Redesigning a nanobody against a Halalkalicoccus DUF7344 protein

The target, a DUF7344 domain-containing protein from Halalkalicoccus, is modelled as this sequence: MNTRTVPSGLSLDTVFRVLSERRKRHVLYALRGAEGNAMTVKQLARRVRELEGSGMDENALKRIAEDLRERHIPELVATDAVEYDERSETARYHSVPSLEEWLEHAEYKELGRVVS

The starting binder is a nanobody of 126 residues: QVQLQESGGGLVQAGGSLRLSCAASGNISEDIPFGWYRQAPGKERELVASIIIYGMTLYADSVKGRFTISRDNAKNTVYLQMNSLKPEDTAVYYCAAIGSDDDDDDDSDSDAQLYWGQGTQVTVSS

Predicted structure:
């Protein structure tokens, strides 16, 4: 069946839930800005820590990485917005056109940055 | 904890209008995301309109141009203005909010929870 909805290829409920969670937004911002739209969990955790201003201690990084592996990445994979390779621990953002427009707008407003 | 109270439902003839209200209380912030869902008998609950960060709004195709979600942060209230109502809009309408987005409790700091109101019936007669 058609899994694409207005204005994305994702259901409206999925778009609402993804865009409403700060950590999921940060994950998507990080992946969108990365070469090949992909990062390892370690790279992603460092970028998310930077975005959230969580400080430089190893406990923050470790906690973020654990949350990514156990919750955020699996939930994003379930939406088909993200692919994950367990062997390399690499997440990849699958560009969904309508989600792209929302992410670009949200990133500009939330972080004050223009991302190409 | 977020508590939600819907109001404004009722019986209206096709082509008419209603405005639903959702008053929020509890541990809320100005940026808390809200959505209006509806559930017709025998059908799954579906999101019809939402307002998220920075005033961004999302609408289901079936209601675009007829429904408008808005927020009054001073009153902690979200509205759904429903115009040009059709019999297929008949449903129980639920307000939902997503809270605790940045909770640093335990080993999770992004535990989003979806809070629901009790619903308000909208009936559109032909």
């Amino acid at each position: 069946m058609n899994t694409r909805t207005v204005p994305s290829g994702l259901s409206l409920d999925t778009v609402f839930r993804v865009l409403s969670e700060r950590r999921k937004r940060h994950v998507l911002y990080a992946l969108r800005g990365a070469e090949g739209n992909a990062m390892t969990v370690k790279q992603l955790a460092r970028r998310v820590r930077e975005l959230e201003g969580s400080g430089m201690d190893e406990n923050a990084l470790k906690r973020i990485a654990e949350d990514l592996r156990e919750r955020h990445i699996p939930e994003l994979v379930a939406t088909d917005a993200v692919e994950y390779d367990e062997r390399s621990e690499t997440a990849r953002y699958h560009s969904v056109p309508s989600l792209e427009e929302w992410l670009e707008h949200a990133e500009y407003k939330e972080l004050g940055r223009v991302v190409s | 904890q977020v508590q939600l109270q819907e109001s404004g439902g009722g019986l209206v003839q096709a082509g008419g209008s209603l405005r639903l209200s959702c008053a929020a209380s509890g541990n809320i912030s100005e940026d808390i995301p809200f959505g209006w869902y509806r559930q017709a008998p025998g059908k799954e609950r579906e999101l019809v309109a939402s307002i998220i960060i920075y005033g961004m709004t999302l609408y289901a195709d079936s209601v675009k141009g007829r429904f408008t979600i808005s927020r009054d942060n001073a009153k902690n209230t979200v509205y759904l203005q429903m115009n040009s109502l059709k019999p297929e809009d008949t449903a129980v309408y639920y307000c939902a909010a997503i809270g605790s987005d940045d909770d640093d409790d335990d080993d999770s700091d992004s535990d989003a929870q979806l809070y629901w109101g009790q619903g308000t019936q909208v009936t559109v007669s032909s």

Residues are numbered sequentially along each chain, not by an antibody scheme. The site is mostly helical. Target Leu12 and Phe16 offer a hydrophobic surface to the binder's framework and CDR2, which also reaches target Trp102 and Lys109, while an acidic CDR3 lies near target Asp67 and Arg71. Every structure and every effect on binding here comes from computation, with nothing measured. Each mutant carries replacements in the running best, initially the starting binder, and is compared with it.

Problem. Would Met56Trp and Ser110Leu strengthen the binder's grip on the target?

Solution. No, the predicted grip weakens. In CDR2, Trp56 lies against target Trp102 and His105 as methionine did, so its bulk finds no new partner. In CDR3, Leu110 turns a glancing contact with target Arg71 into a backbone hydrogen bond. The rigid indole may fit less well than flexible methionine, but the contacts do not settle the cause.

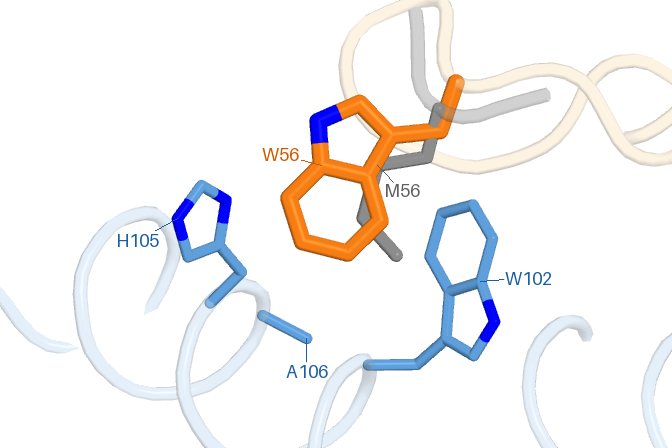
Met56Trp beside target Trp102, His105 and Ala106, with the old side chain gray, the new one orange and target residues blue. The close-ups each come from a single predicted structure, whose polar contacts are dashed; some don't hold up in repeat predictions, and the text doesn't count them.

Problem. How do Leu58Val and Leu114Arg change binding?

Solution. They erode predicted binding. The shorter Val58 in CDR2 keeps target Leu12 and Trp102 but no longer reaches target Phe16. Arg114 in CDR3 forms a salt bridge with target Asp13, yet sits near the like charge of target Arg17, which leucine only grazed. The pose shifts, and either poorer hydrophobic filling or repulsion could be responsible.

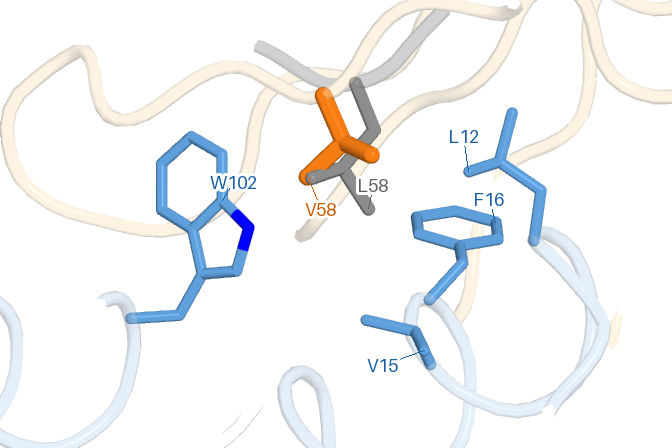
Leu58Val among target Leu12, Val15, Phe16 and Trp102.

Problem. Compared with the running best, does the mutant with Ser50Leu and Ser108Asn bind better?

Solution. No, predicted binding declines. Leu50 in CDR2 adds target Leu12 to serine's contact with target Phe16, but binder Leu58 loses Phe16, so the added bulk may simply displace a neighbor. In CDR3, Asn108 gives up serine's faint contact with target Asp67 and finds no stable partner.

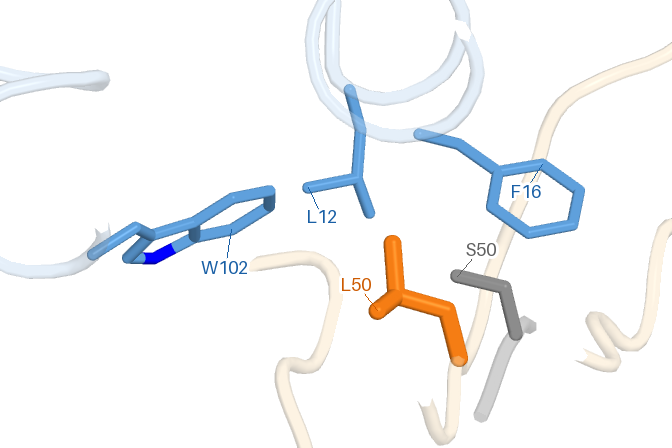
Ser50Leu near target Leu12, Phe16 and Trp102.

Problem. Do Asp109Ser and Asp111Pro compromise recognition of the target?

Solution. No, predicted recognition improves. Binder Asp109 sat close to the like charge of target Asp67, and neutral serine only brushes it. Pro111 trades a salt bridge with target Arg71 for nonpolar contact with the same residue, while binder Ser108 gains a hydrogen bond to target Arg23. Relieved repulsion and a stiffer CDR3 are both plausible causes. This mutant becomes the running best.

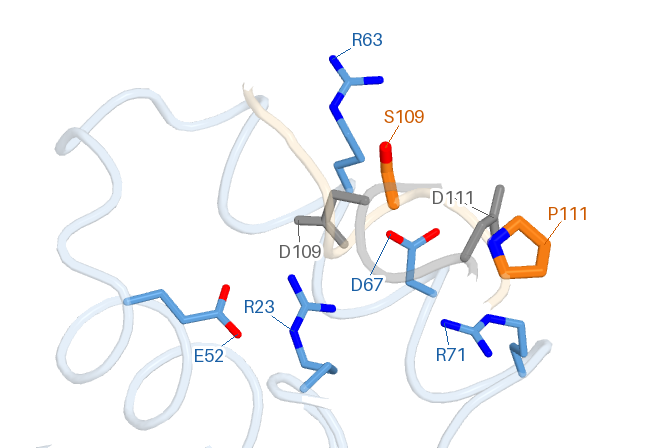
Asp109Ser and Asp111Pro near target Arg23, Asp67 and Arg71.

Problem. Do Ser108Pro and Ser110Ala strengthen or weaken the complex?

Solution. They do neither in the model, and the running best stays. Pro108 loses the hydrogen bond to target Arg23 and merely skims target Arg22, Arg23 and Glu52. Ala110 grazes target Arg71 as serine did. Neither CDR3 hydroxyl appears essential.

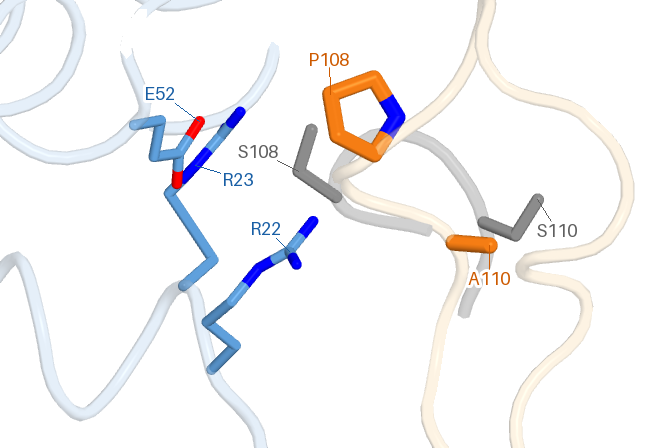
Ser108Pro and Ser110Ala with target Arg22, Arg23 and Glu52.

Problem. Would Phe34Ala and Tyr59Trp tighten the grip?

Solution. No, the modelled grip loosens. Before and after, CDR1 position 34 has only marginal contact with target Phe16, as does CDR2 position 59 with target Leu12. Binder Ser108 loses its bond to target Arg23, but the previous mutant tolerated that. The contacts explain little, though removing the phenylalanine ring may undermine the nanobody's own packing.

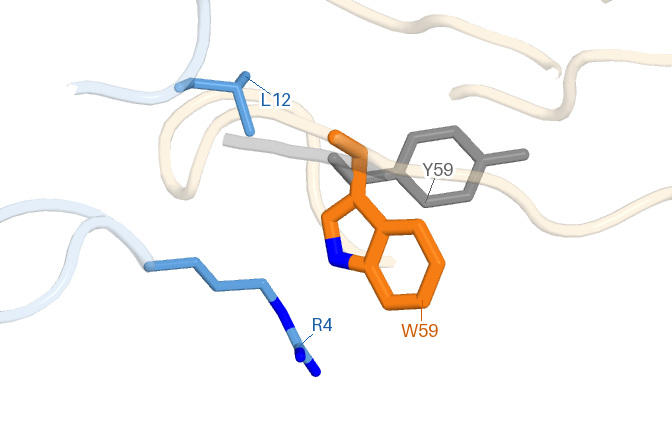
Tyr59Trp near target Arg4 and Leu12.

Problem. What do Phe34Asp and Tyr54His do to binding?

Solution. They erode predicted binding severely. The mutant cannot be placed reliably on the target, so its contacts are unknown. In CDR2, Tyr54 had rested against target Lys109 and Glu110, while Phe34 hardly met the target. If Phe34 supports the fold, a charge there would be disruptive, although histidine's share cannot be separated.

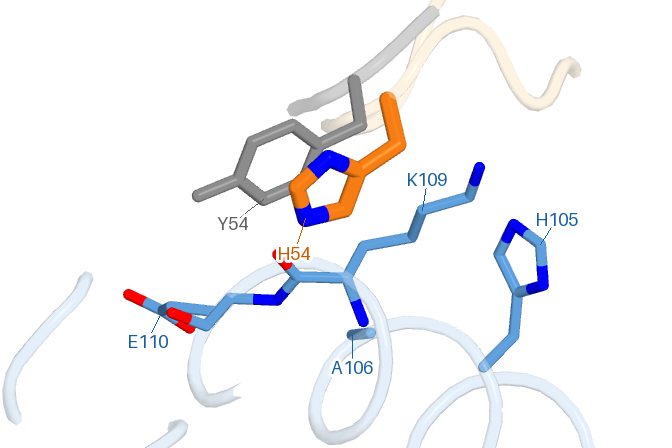
Tyr54His laid onto the earlier design's pose, near target His105, Ala106, Lys109 and Glu110.

Problem. Does the mutant with Ile52Leu and Leu58Glu bind better than the running best?

Solution. No, computed binding declines. Leu52 in CDR2 keeps isoleucine's contacts with target Phe16 and Leu19. Glu58 retains target Leu12 and Trp102 but loses target Val15 and Phe16. A carboxylate probably suits this hydrophobic patch poorly, though the change at 52 may also cost something.

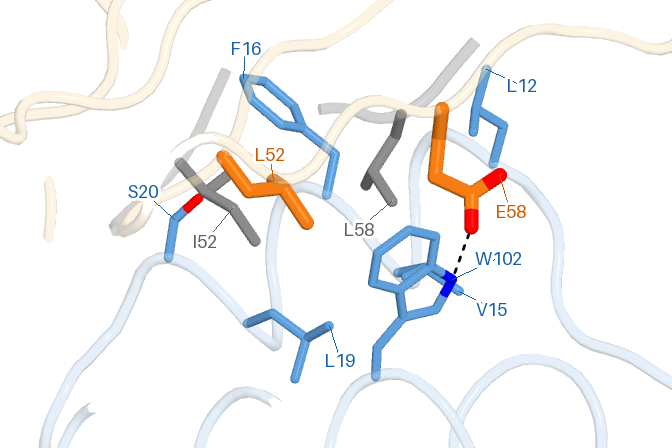
Leu58Glu and Ile52Leu among target Leu12, Val15, Phe16, Leu19 and Trp102.

Problem. Do Pro33Ile and Ser108Gly compromise recognition?

Solution. Yes, predicted recognition suffers badly. Ile33 in CDR1 touches target Phe16 and Ser20 as proline did, but binder Leu58 loses Phe16. Gly108 swaps the hydrogen bond to target Arg23 for a backbone bond to target His72, and the backbone of binder Asp107 takes over Arg23. These exchanges hardly explain so large a drop, but both replacements free the backbone and may leave the loops less well organized.

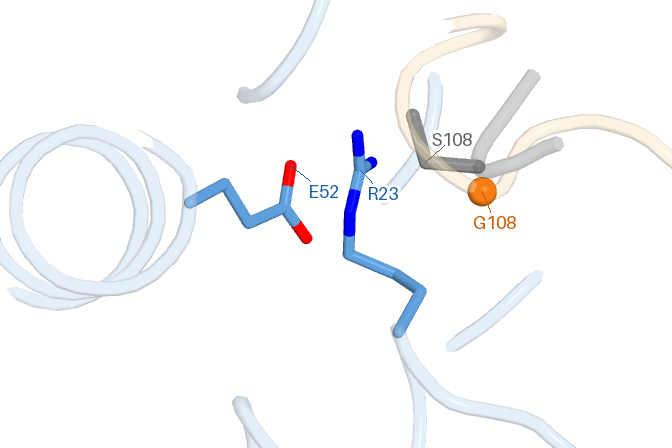
Ser108Gly near target Arg23 and Glu52.

Problem. Do Ser109Arg and Ser110Asn make the complex stronger or weaker?

Solution. Neither, by prediction, so they are not kept. Where serine only brushed target Asp67, Arg109 lies against it and forms salt bridges with target Glu66, Asp67 and Glu70. Asn110 still just grazes target Arg71. The charges match, but exposed salt bridges may barely repay the cost of shedding water and ordering a long side chain.

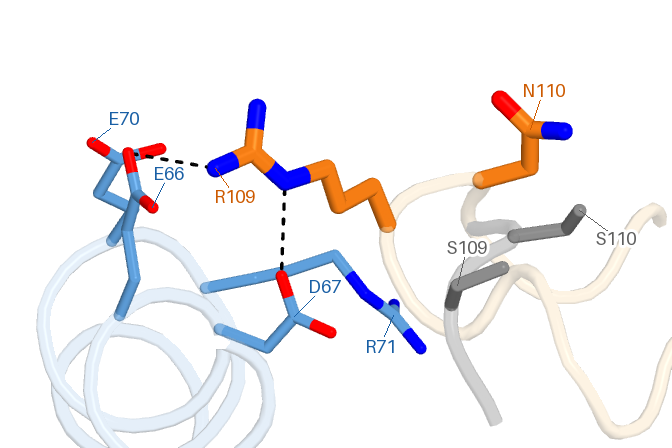
Ser109Arg and Ser110Asn with target Glu66, Asp67, Glu70 and Arg71.

Problem. Would Ser50Phe and Tyr54Arg strengthen the grip?

Solution. No, predicted binding stays roughly where it was, and the running best stands. Phe50 adds target Leu12 and Val15 to its contact with target Phe16, while binder Leu58 loses Val15 and Phe16. As with leucine at 50, added bulk seems to take over a neighbor's contacts, though the ring may compensate more fully. Arg54 keeps target Lys109 and loses target Glu110.

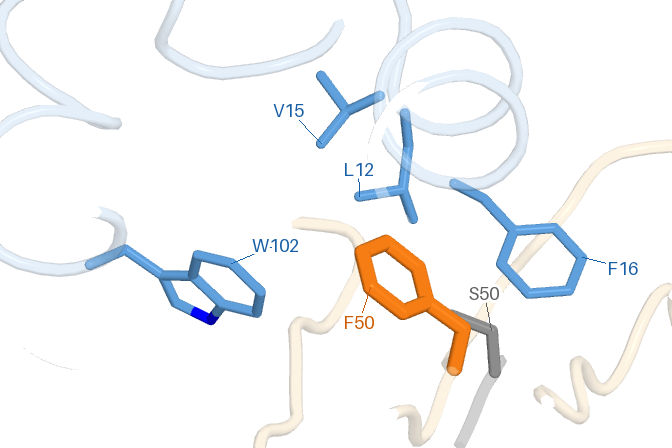
Ser50Phe among target Leu12, Val15, Phe16 and Trp102.

Problem. How do Ile98Leu and Ser110Pro affect binding?

Solution. They erode it in the model. Leu98 in CDR3 keeps target Ser20 but loses target Phe16, suggesting that isoleucine's branching fits better beside the ring. Pro110 loses its slight contact with target Arg71 and may also constrain the loop awkwardly. Binder Leu114 settles against target Arg17, while Ser108 loses its bond to target Arg23.

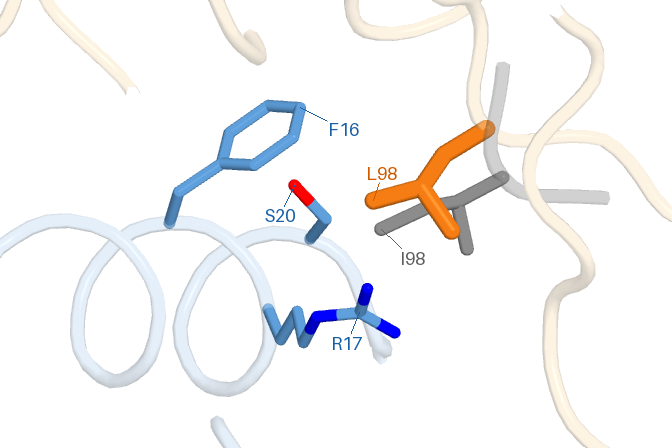
Ile98Leu near target Phe16, Arg17 and Ser20.

Problem. Do Gly35Pro and Leu114Ile improve binding over the running best?

Solution. No, predicted binding falls sharply. Pro35 in CDR1 presses against target Phe16, and Ile114 against target Arg17, where both contacts had been faint. However, binder Tyr37 loses Phe16, Leu58 loses target Val15 and Ser108 loses target Arg23. Proline may crowd Phe16 or distort the binder's strand, making it the likelier, though unproven, cause.

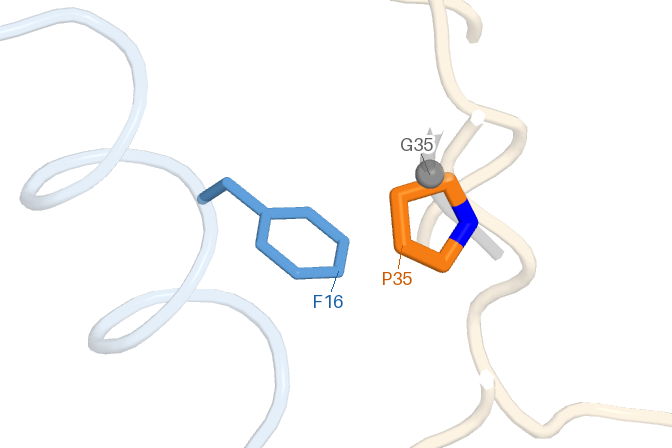
Gly35Pro beside target Phe16.

Problem. Is recognition compromised by Ser109Arg and Pro111Gln?

Solution. No, predicted recognition is essentially unaffected, and the running best stays. This time Arg109 has no lasting partner, which suggests its earlier salt bridges were fragile. Gln111 only skims target Arg71 and Glu75, giving up proline's closer contact with Arg71, and binder Ser108 loses target Arg23. Proline thus looks dispensable, hinting that removing the aspartates mattered more than what replaced them.

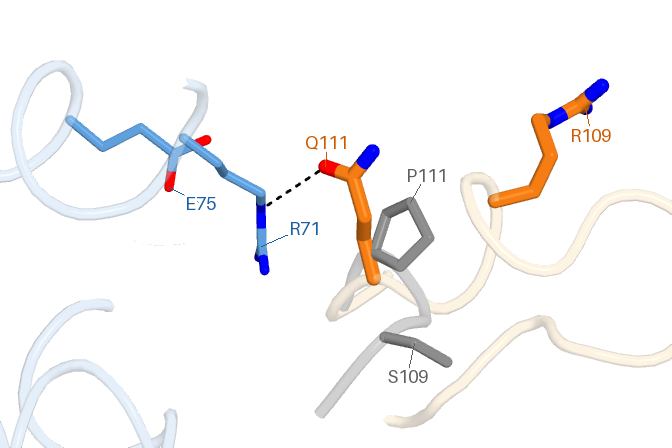
Ser109Arg and Pro111Gln near target Arg71 and Glu75, with the old binder laid onto the new pose.

Problem. Do Ile53Val and Leu114Phe strengthen or weaken the complex?

Solution. They do neither in the prediction and are not carried forward. Val53 in CDR2 preserves the contact with target Arg25. Phe114 reaches target Phe16 and Arg17, where leucine only brushed Arg17, while binder Ser108 loses target Arg23. The extra aromatic contact brings no net gain in this pairing.

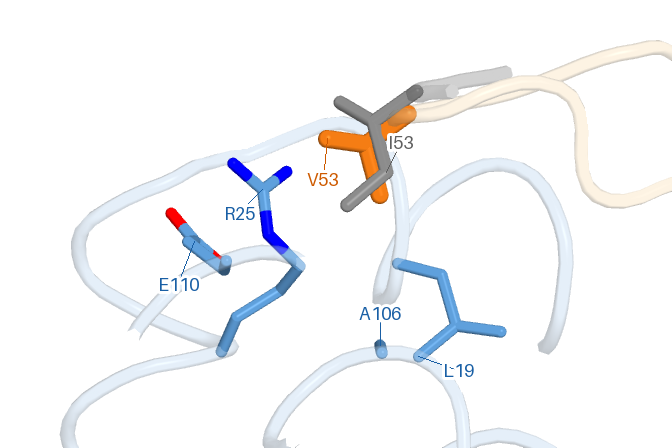
Ile53Val near target Leu19, Arg25, Ala106 and Glu110.

Problem. Would Tyr54Ile and Leu114Val strengthen the hold on the target?

Solution. Yes, they strengthen predicted binding. Ile54 gives up target Glu110 but stays against target Lys109 and adds a backbone hydrogen bond to it. The compact side chain may let CDR2 approach more closely. Val114 grazes target Arg17 much as leucine did, and binder Leu58 loses target Val15. The visible gain is at 54, but valine may contribute. This mutant becomes the running best.

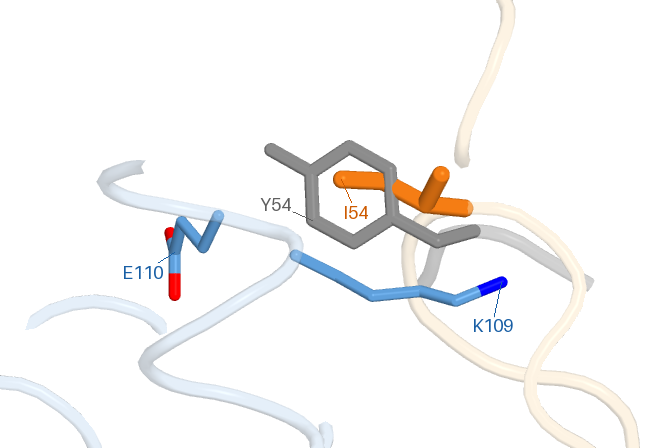
Tyr54Ile beside target Lys109 and Glu110.

Problem. What is the effect of Ile52Leu and Val114Leu on binding?

Solution. They erode computed binding. Leu52 adds target Ser20 to its contacts with target Phe16 and Leu19, and Leu114 remains marginal at target Arg17. The backbone of binder Ser110 loses a hydrogen bond to target Arg71. Both mutants containing Leu52 fare worse, which hints at a preference for isoleucine's shape, but undoing Val114 could matter too.

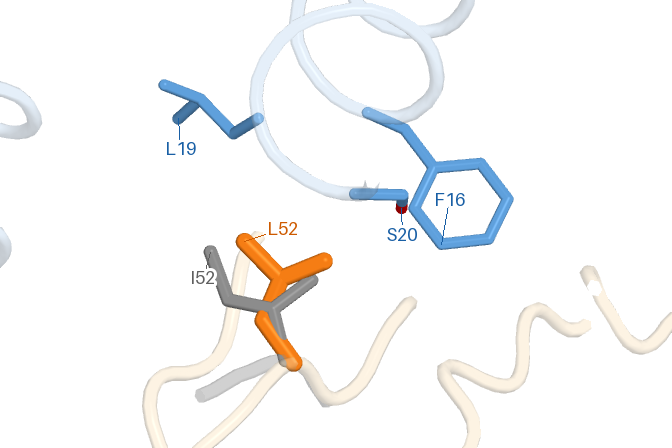
Ile52Leu near target Phe16, Leu19 and Ser20.

Problem. Against the running best, do Phe34Ile and Leu58Tyr improve binding?

Solution. No, predicted binding declines steeply. Ile34, like phenylalanine, scarcely meets target Phe16. Tyr58 keeps target Leu12 and Trp102 but loses Phe16, as valine and glutamate did, and binder Ile53 loses target Glu110. A poor fit at 58 and weaker internal support at 34 may add up.

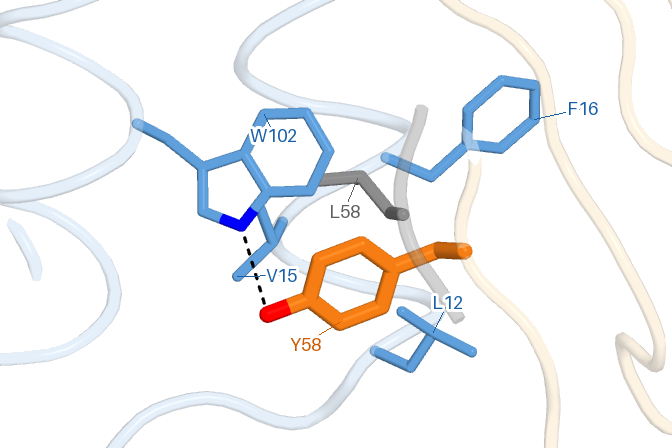
Leu58Tyr among target Leu12, Val15, Phe16 and Trp102.

The best design overall carries Tyr54Ile, Asp109Ser, Asp111Pro and Leu114Val. It is predicted to bind better than the starting nanobody, with moderate confidence in the modelled interface. Its sequence is: QVQLQESGGGLVQAGGSLRLSCAASGNISEDIPFGWYRQAPGKERELVASIIIIGMTLYADSVKGRFTISRDNAKNTVYLQMNSLKPEDTAVYYCAAIGSDDDDDDDSSSPAQVYWGQGTQVTVSS

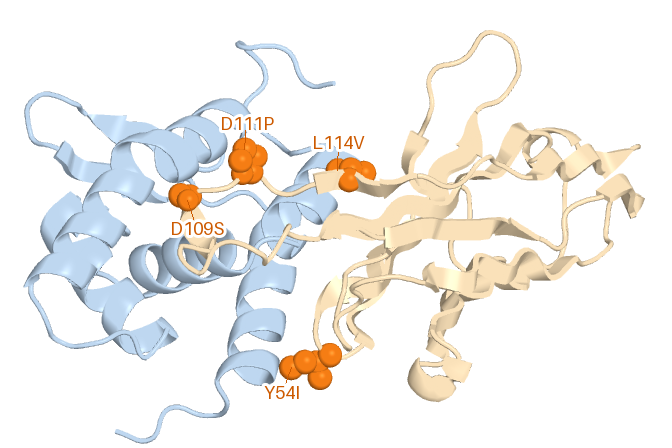
The final complex, with the target pale blue, the binder pale orange and side chains that differ from the start as orange spheres.

The predictions favor a close, largely hydrophobic enclosure of target Phe16, built from binder Pro33, Tyr37, Leu47, Ser50, Ile52, Leu58 and Ile98. Leucine at 58 bridges target Leu12, Phe16 and Trp102, a small residue at 50 leaves it room, and Tyr37 also hydrogen-bonds to target Asp13. Along the rest of CDR2, they favor flexible Met56 against target Trp102 and His105, a branched aliphatic residue at 53 against target Arg25, and Ile54 against target Lys109. In CDR3, they favor uncharged residues at 109 and 111 near target Asp67 and Arg71, with valine at 114.

Because every mutant carries two replacements, these preferences remain inferences. The predictions argue against replacing binder Phe34 or Leu58, loosening the backbone at Pro33, putting proline at 35, swapping Ile52 or Ile98 for leucine, and placing an acid beside target Asp67. Extra bulk and exposed salt bridges offer no dependable predicted gain.